Q: The site centres on a helix glycine, a residue with no side chain, which lets a binder come right up to the backbone. The target is archaeal 6-carboxytetrahydropterin synthase QueD: MRLCREFYFDSSHFLPNYKGKCETMHGHTYKLEIVVEGEIGNDGMVMDFHKIGDVVEKEVIDKIDHKILNDIIENPTAENIIVWVRGMLDGKLPLYSIKLWEGKGKWAELVCR

The starting nanobody, numbered sequentially like the target, is: QVQLQESGGGLVQPGGSLRLSCAASGFTGSNVVMSWVRQAPGEGREWVSRIFVRSGNTYYADSVKGRFTIARDNVKNTLYLLMDSLKSDDTAVYYCARLDFDLALGEADRYWGQGTQVTVSS

The predicted pose of the binder on its target:
């Protein structure tokens, strides 16, 4: 059984261009989808949605929301943000997948093996 | 063939110190997160510390902040956990874990060592 929680955060970043010149600072509202997988326990749940929320808020959202991402994540592309999120949640949740939206129709996904 | 091998565990008195090592071999990636995870008898695994190899950024569980230090020797390809001010609650098997990212596939592969026992007892 899979459970999904969604989170939103507002952050800014810049990315170096192909020739090493930086673009101007950009702000975004991101959507983070966290999917966990497990068997239904004796209480009828895979995991408490509040626990998923508490872990993700503490380990991810509190560290990046309203922050300049370059201070935390080298070259904060959507792909590298997901790598960071996966690393921060590793060993804390039974992750199936992570999806990050950088606005409507722009997303990256990591399947956790 | 990839391998993680922990060492440096043992018996220590409360307030003592230990240095754990994790030797990595056969790995080729640099987009990597390395971690220490511990498991006390009859309990689940508890994340202790992690390092993002590319950035050098480190993170600690609240229960070990100020007492434990994660470090990596790039030349020896070895991960360390320096443990100070040890308490009886730190008694556990300590595992080294490595998370390799394959961005082309959108996947991450996790590897575990076999563990090393740390016992804090008077």
């Amino acid at each position: 059984m899979r459970l999904c929680r969604e989170f939103y955060f507002d952050s800014s970043h810049f990315l170096p261009n192909y020739k090493g010149k930086c673009e101007t600072m950009h702000g975004h509202t991101y959507k983070l989808e966290i999917v966990v997988e497990g068997e239904i326990g004796n209480d009828g749940m895979v995991m408490d949605f509040h626990k998923i929320g508490d872990v993700v808020e503490k380990e991810v959202i509190d560290k990046i929301d309203h922050k300049i991402l370059n201070d935390i994540i080298e070259n904060p592309t959507a792909e590298n943000i997901i790598v960071w999120v996966r690393g921060m949640l590793d060993g804390k949740l039974p992750l199936y997948s992570i999806k990050l939206w950088e606005g409507k129709g722009k997303w990256a996904e990591l399947v956790c093996r | 063939q990839v391998q993680l091998q922990e060492s440096g565990g043992g018996l220590v008195q409360p307030g003592g110190s230990l240095r754990l090592s994790c030797a990595a071999s056969g790995f080729t990636g640099s987009n990597v997160v390395m971690s220490w995870v511990r498991q006390a008898p009859g309990e689940g695994r508890e994340w202790v510390s992690r390092i993002f190899v590319r950035s050098g950024n480190t993170y600690y569980a609240d229960s070990v902040k100020g007492r434990f230090t994660i470090a990596r020797d790039n030349v020896k390809n070895t991960l360390y956990l320096l443990m100070d001010s040890l308490k009886s609650d730190d008694t556990a098997v300590y595992y080294c874990a490595r998370l390799d990212f394959d961005l082309a596939l959108g996947e991450a592969d996790r590897y575990w060592g076999q563990g090393t026992q740390v016992t804090v007892s008077s």

How do they meet?

A: Binder V33, R50 and F52 surround that glycine, target G87, while CDR3 reaches from the helix to the target's last strand. All structures and binding changes here are computed predictions, not measurements.

Q: Tighter or looser binding after F101W in the binder's CDR3?

A: Much looser, by prediction. F101 rests against target V83, R86 and L110, whereas the mutant has no reliable placement. Tryptophan may be too bulky here.

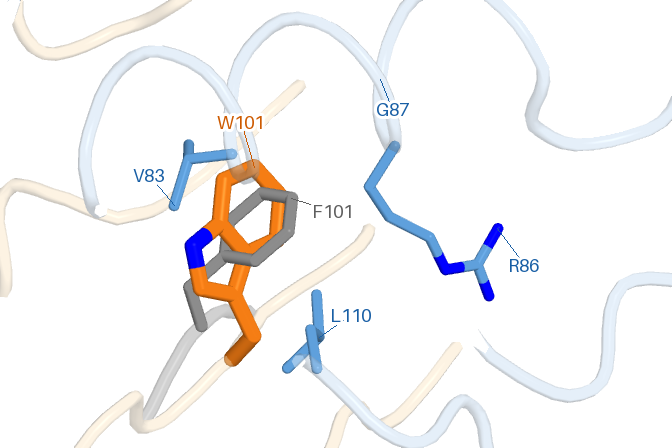
F101W beside target V83, R86 and L110, with the old side chain gray, the new orange and target residues blue. Throughout, dashed lines are the polar contacts of just the one model drawn; the description keeps to bonds found in a majority of the models.

Q: Tell me whether R54D, in CDR2, improves affinity.

A: No, predicted affinity drops sharply, and the binding mode becomes uncertain. R54 only grazes target N80, so its contacts don't explain the loss.

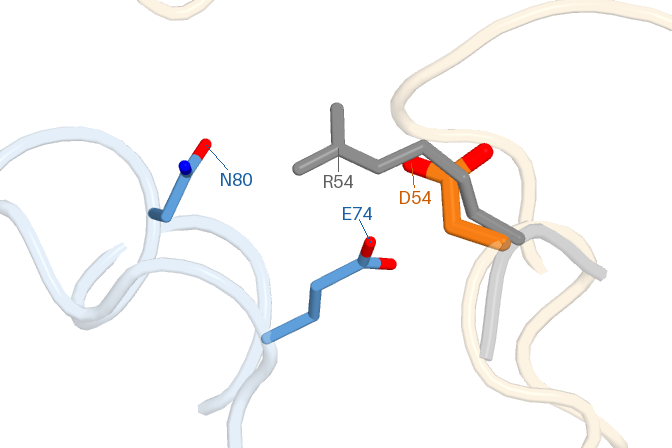
R54D overlaid on the earlier pose, near target E74 and N80.

Q: Would A108Q, in CDR3, make the binder better?

A: Probably, yes, and it is carried forward. Alanine makes a backbone hydrogen bond with target R113; glutamine instead hydrogen-bonds to target R86 and the V111 backbone, and lies against L110. That apparently outweighs losing binder F101's contact with target L110 and hydrogen bonds from binder Y59 and G106.

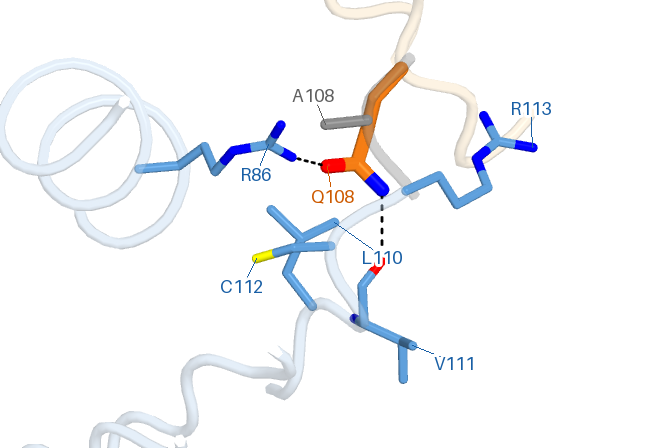
A108Q with target R86, L110, V111 and R113.

Q: Is R54G likely to reinforce the interaction?

A: No, it is predicted to undermine it. In the best design so far, R54 forms a salt bridge with target E74, which glycine hardly reaches. A positive charge seems useful here, which also fits R54D.

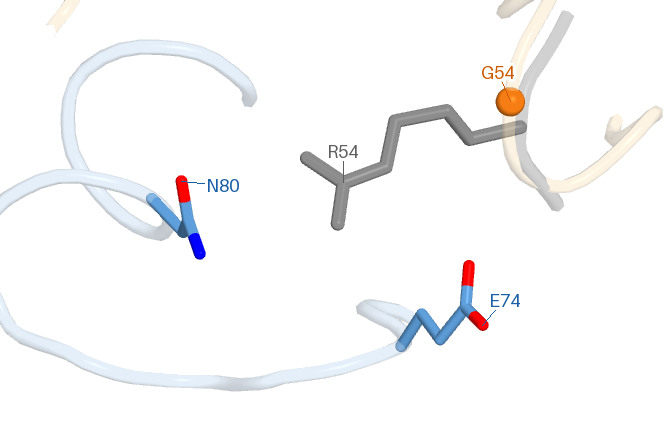
R54G with target E74 and N80.

Q: Do N31Y in CDR1, R54G and R110D in CDR3 together make a better binder?

A: No, a far worse one is predicted, with no convincing fit. N31 only brushes target N80 and V83, but removing the arginines removes salt bridges to target E74 and D90. Those losses may contribute, though the mutations can't be separated here.

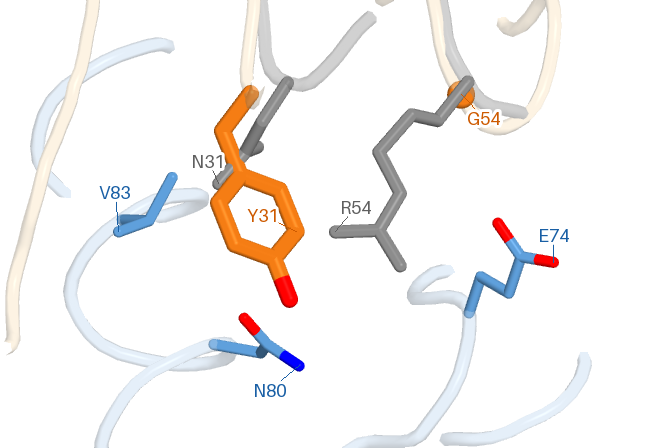
N31Y and R54G overlaid on the earlier pose, near target E74, N80 and V83.

Q: Does R50Y, in CDR2, favour or disfavour binding?

A: It strongly disfavours predicted binding, leaving no dependable complex. R50 lies over target G87 and M88 and hydrogen-bonds to the backbone of G87 and D90. Tyrosine presumably cannot reproduce arginine's spread of hydrogen-bond donors.

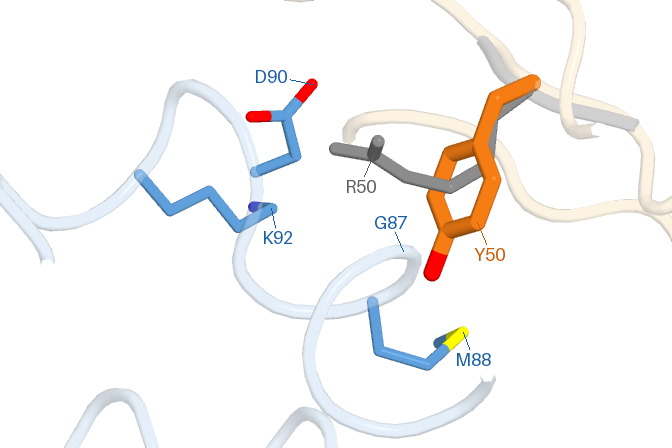
R50Y overlaid on the earlier pose, near target G87, M88 and D90.

Q: Tighter or looser after Q108Y?

A: Much looser, as modelled. Tyrosine still hydrogen-bonds to target R86 and presses against R86, L110 and C112, but loses glutamine's bond to the V111 backbone. The slim amide, both donor and acceptor, seems better suited to linking helix and strand.

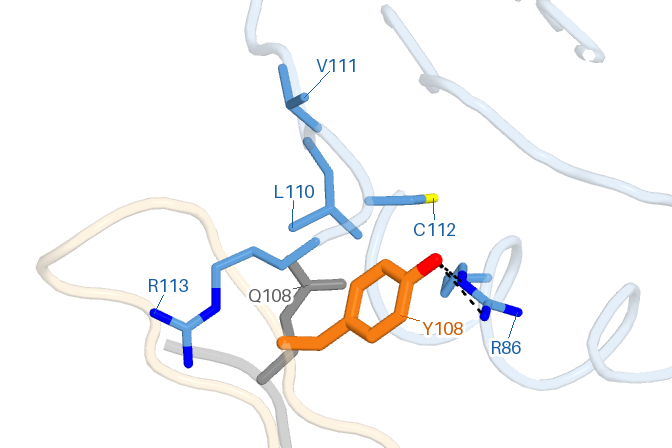
Q108Y with target R86, L110, V111 and C112.

Q: Does affinity improve with N57M in CDR2 plus F101I and E107Q in CDR3?

A: Yes, predicted affinity improves, and all three are kept. M57 gives up a hydrogen bond to the target's I72 backbone, I101 retains contact with target V83 and R86, and binder position 107 has no lasting contact before or after. Binder Y59 regains its hydrogen bond to target W84, and binder Q108 now touches target C112. No single mutation can take the credit.

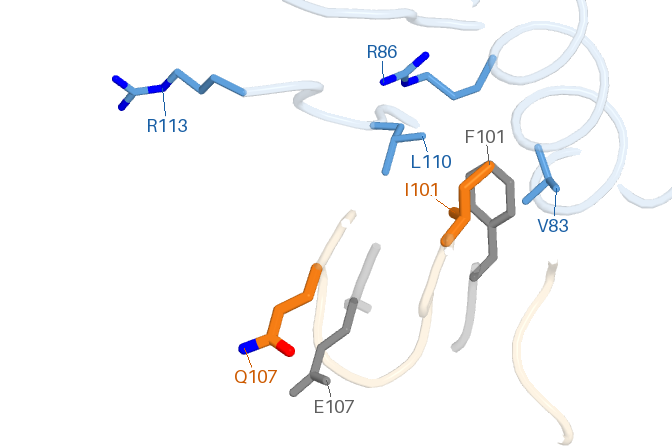
F101I and E107Q with target V83, R86, L110 and R113.

Q: Would I101F, A104E and D109H, all in CDR3, make the binder better?

A: Probably not; it looks far worse, with no trustworthy predicted arrangement. I101 sits against target V83 and R86, while A104 and D109 make no consistent contact. Earlier designs accommodate phenylalanine, so the contacts leave this unexplained.

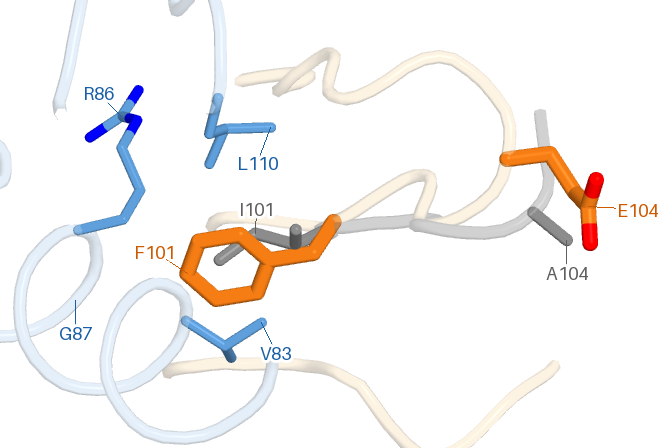
I101F and A104E overlaid on the earlier pose, near target V83 and R86.

Q: Is L99K, in CDR3, likely to reinforce the interaction?

A: No, it is expected to undermine it badly. Leucine nestles against target R86 and D90; the mutant finds no clear position. Lysine could pair with D90, but may be repelled by R86.

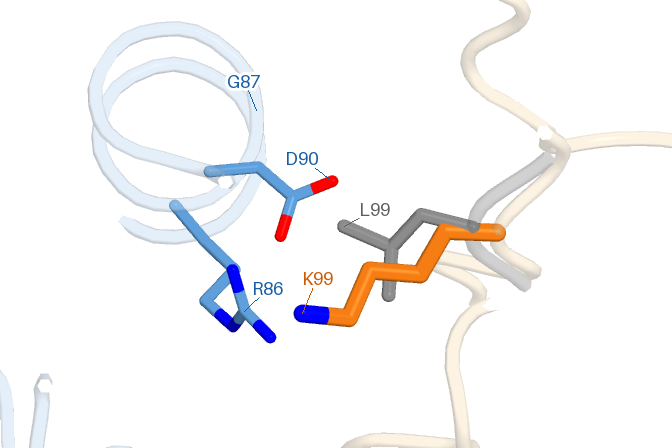
L99K overlaid on the earlier pose, near target R86 and D90.

Q: Does L99H make a better binder?

A: No, a much worse one in the prediction, again without a secure fit. Both polar replacements fail, suggesting that the carbon portions of target R86 and D90 prefer a nonpolar neighbour.

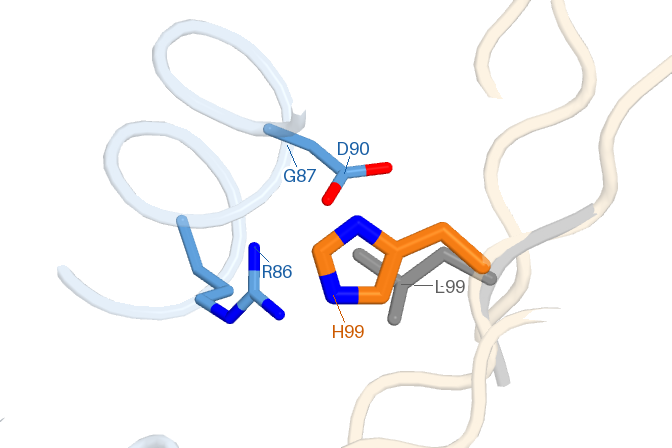
L99H overlaid on the earlier pose, near target R86 and D90.

Q: Comment on whether R50F favours binding.

A: It heavily disfavours computed binding, and the placement becomes doubtful. Phenylalanine might cover target M88, but cannot replace arginine's hydrogen bonds to the G87 and D90 backbone, probably the same difficulty as with tyrosine.

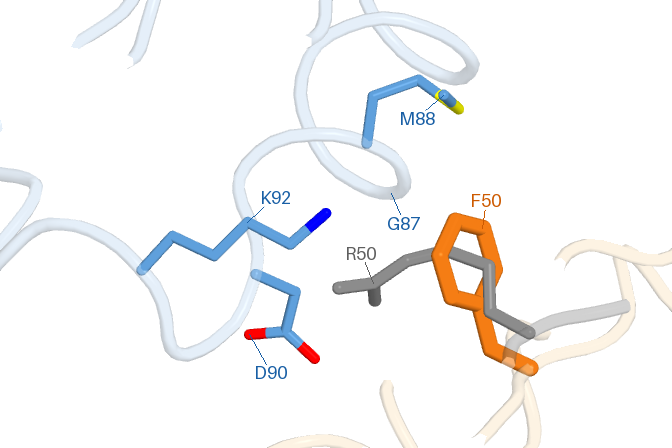
R50F with target G87, M88 and D90.

Q: Tighter or looser after Y59V in CDR2, with L99I and L103N in CDR3?

A: Far looser is the prediction, with no settled complex. Y59 touches target K63, W84 and M88 and hydrogen-bonds to W84, which valine's side chain cannot do. But L99 against target R86 and D90, and L103 against target E79 and V83, change too, so the cause is unclear.

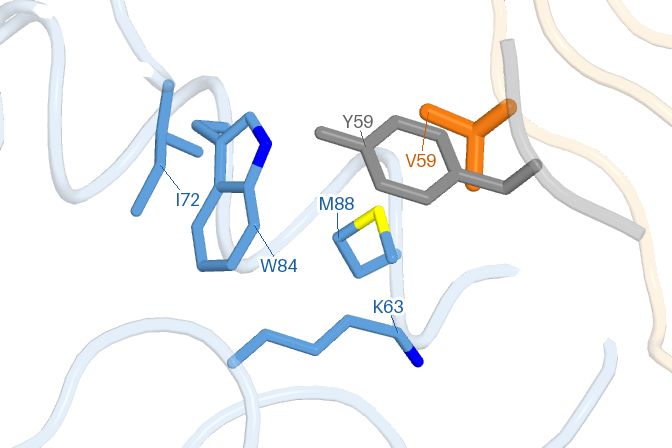
Y59V with target K63, W84 and M88.

Q: Tell me whether the reversal Q108A improves affinity.

A: No, expected affinity drops. Alanine touches target R86 but loses glutamine's hydrogen bonds, and binder R54 loses its salt bridge. Binder G106 bonds to target V111 again and binder I101 reaches target L110, apparently without compensating.

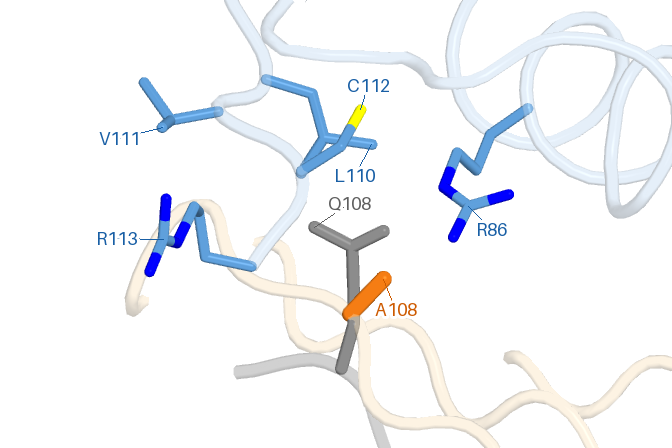
Q108A with target R86, L110 and V111.

Q: Would R50G, M57L and R110Q make the binder better?

A: Probably not; it looks much worse and cannot be placed reliably. M57 only skims target D71 and I72, so the likelier costs are R50's bonds to the target backbone and R110's salt bridge with target D90, though neither is isolated.

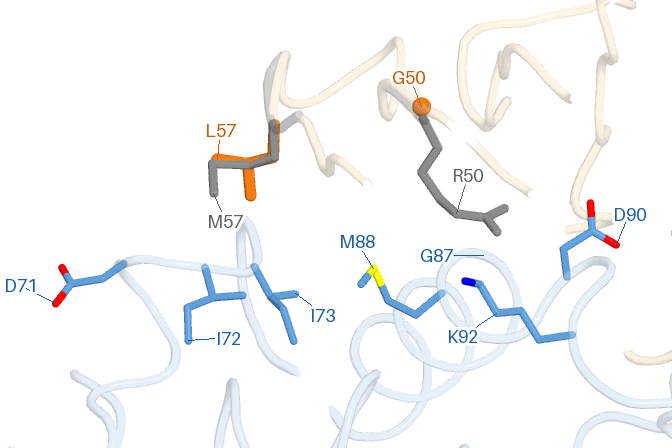
R50G and M57L overlaid on the earlier pose, near target I72, G87 and D90.

Q: Are F52M in CDR2, Y59R and I101L likely to reinforce the interaction?

A: No, they are predicted to weaken it greatly, leaving its geometry uncertain. F52 covers target W84, G87 and M88, and Y59 shares that patch. Losing both rings may matter, but I101's contact with target V83 and R86 could also suffer.

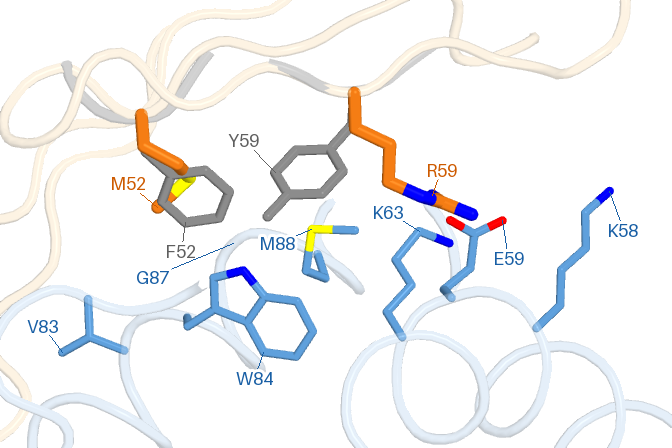
F52M and Y59R overlaid on the earlier pose, near target W84, G87 and M88.

Q: Does N31I make a better binder?

A: Yes, by prediction it does, and it is kept. N31 touches target V83, whereas isoleucine has no persistent contact and binder V32 meets V83 instead. Binder Q108 trades target C112 for R113, and binder Y59 stops leaning on target W84. The benefit may be indirect, through a shift in CDR1.

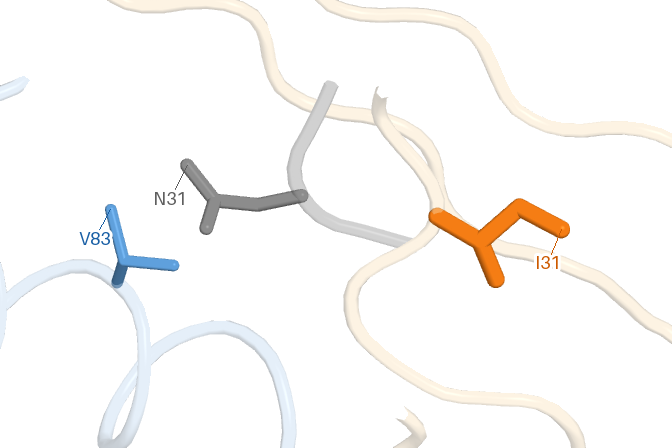
N31I with target V83.

Q: Which design is best overall?

A: The one carrying N31I, N57M, F101I, E107Q and A108Q. It has a confidently modelled interface and is predicted to bind far better than the start: QVQLQESGGGLVQPGGSLRLSCAASGFTGSIVVMSWVRQAPGEGREWVSRIFVRSGMTYYADSVKGRFTIARDNVKNTLYLLMDSLKSDDTAVYYCARLDIDLALGQQDRYWGQGTQVTVSS

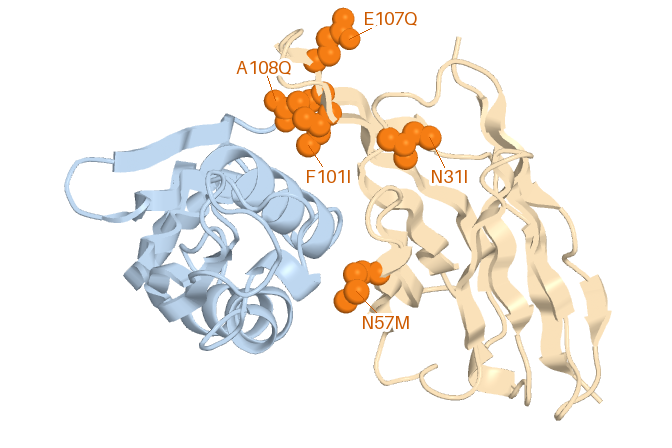
The final complex, target pale blue and binder pale orange, with side chains that differ from the start as orange spheres.

Q: What does this target want from a binder?

A: The predictions favour hydrogen bonds to its backbone: binder R50 around target G87 and D90, and binder Q108 joining target V111 to the R86 side chain. They favour nonpolar cover for the helix, with leucine at binder 99 and, less certainly, rings at 52 and 59 and isoleucine at 101. Binder R54, D62 and R110 form salt bridges with target E74, K58 and D90 respectively, though only R54 is tested alone. In the binder, they argue against rings at 50, aspartate or glycine at 54, lysine or histidine at 99, tryptophan at 101, and alanine or tyrosine at 108.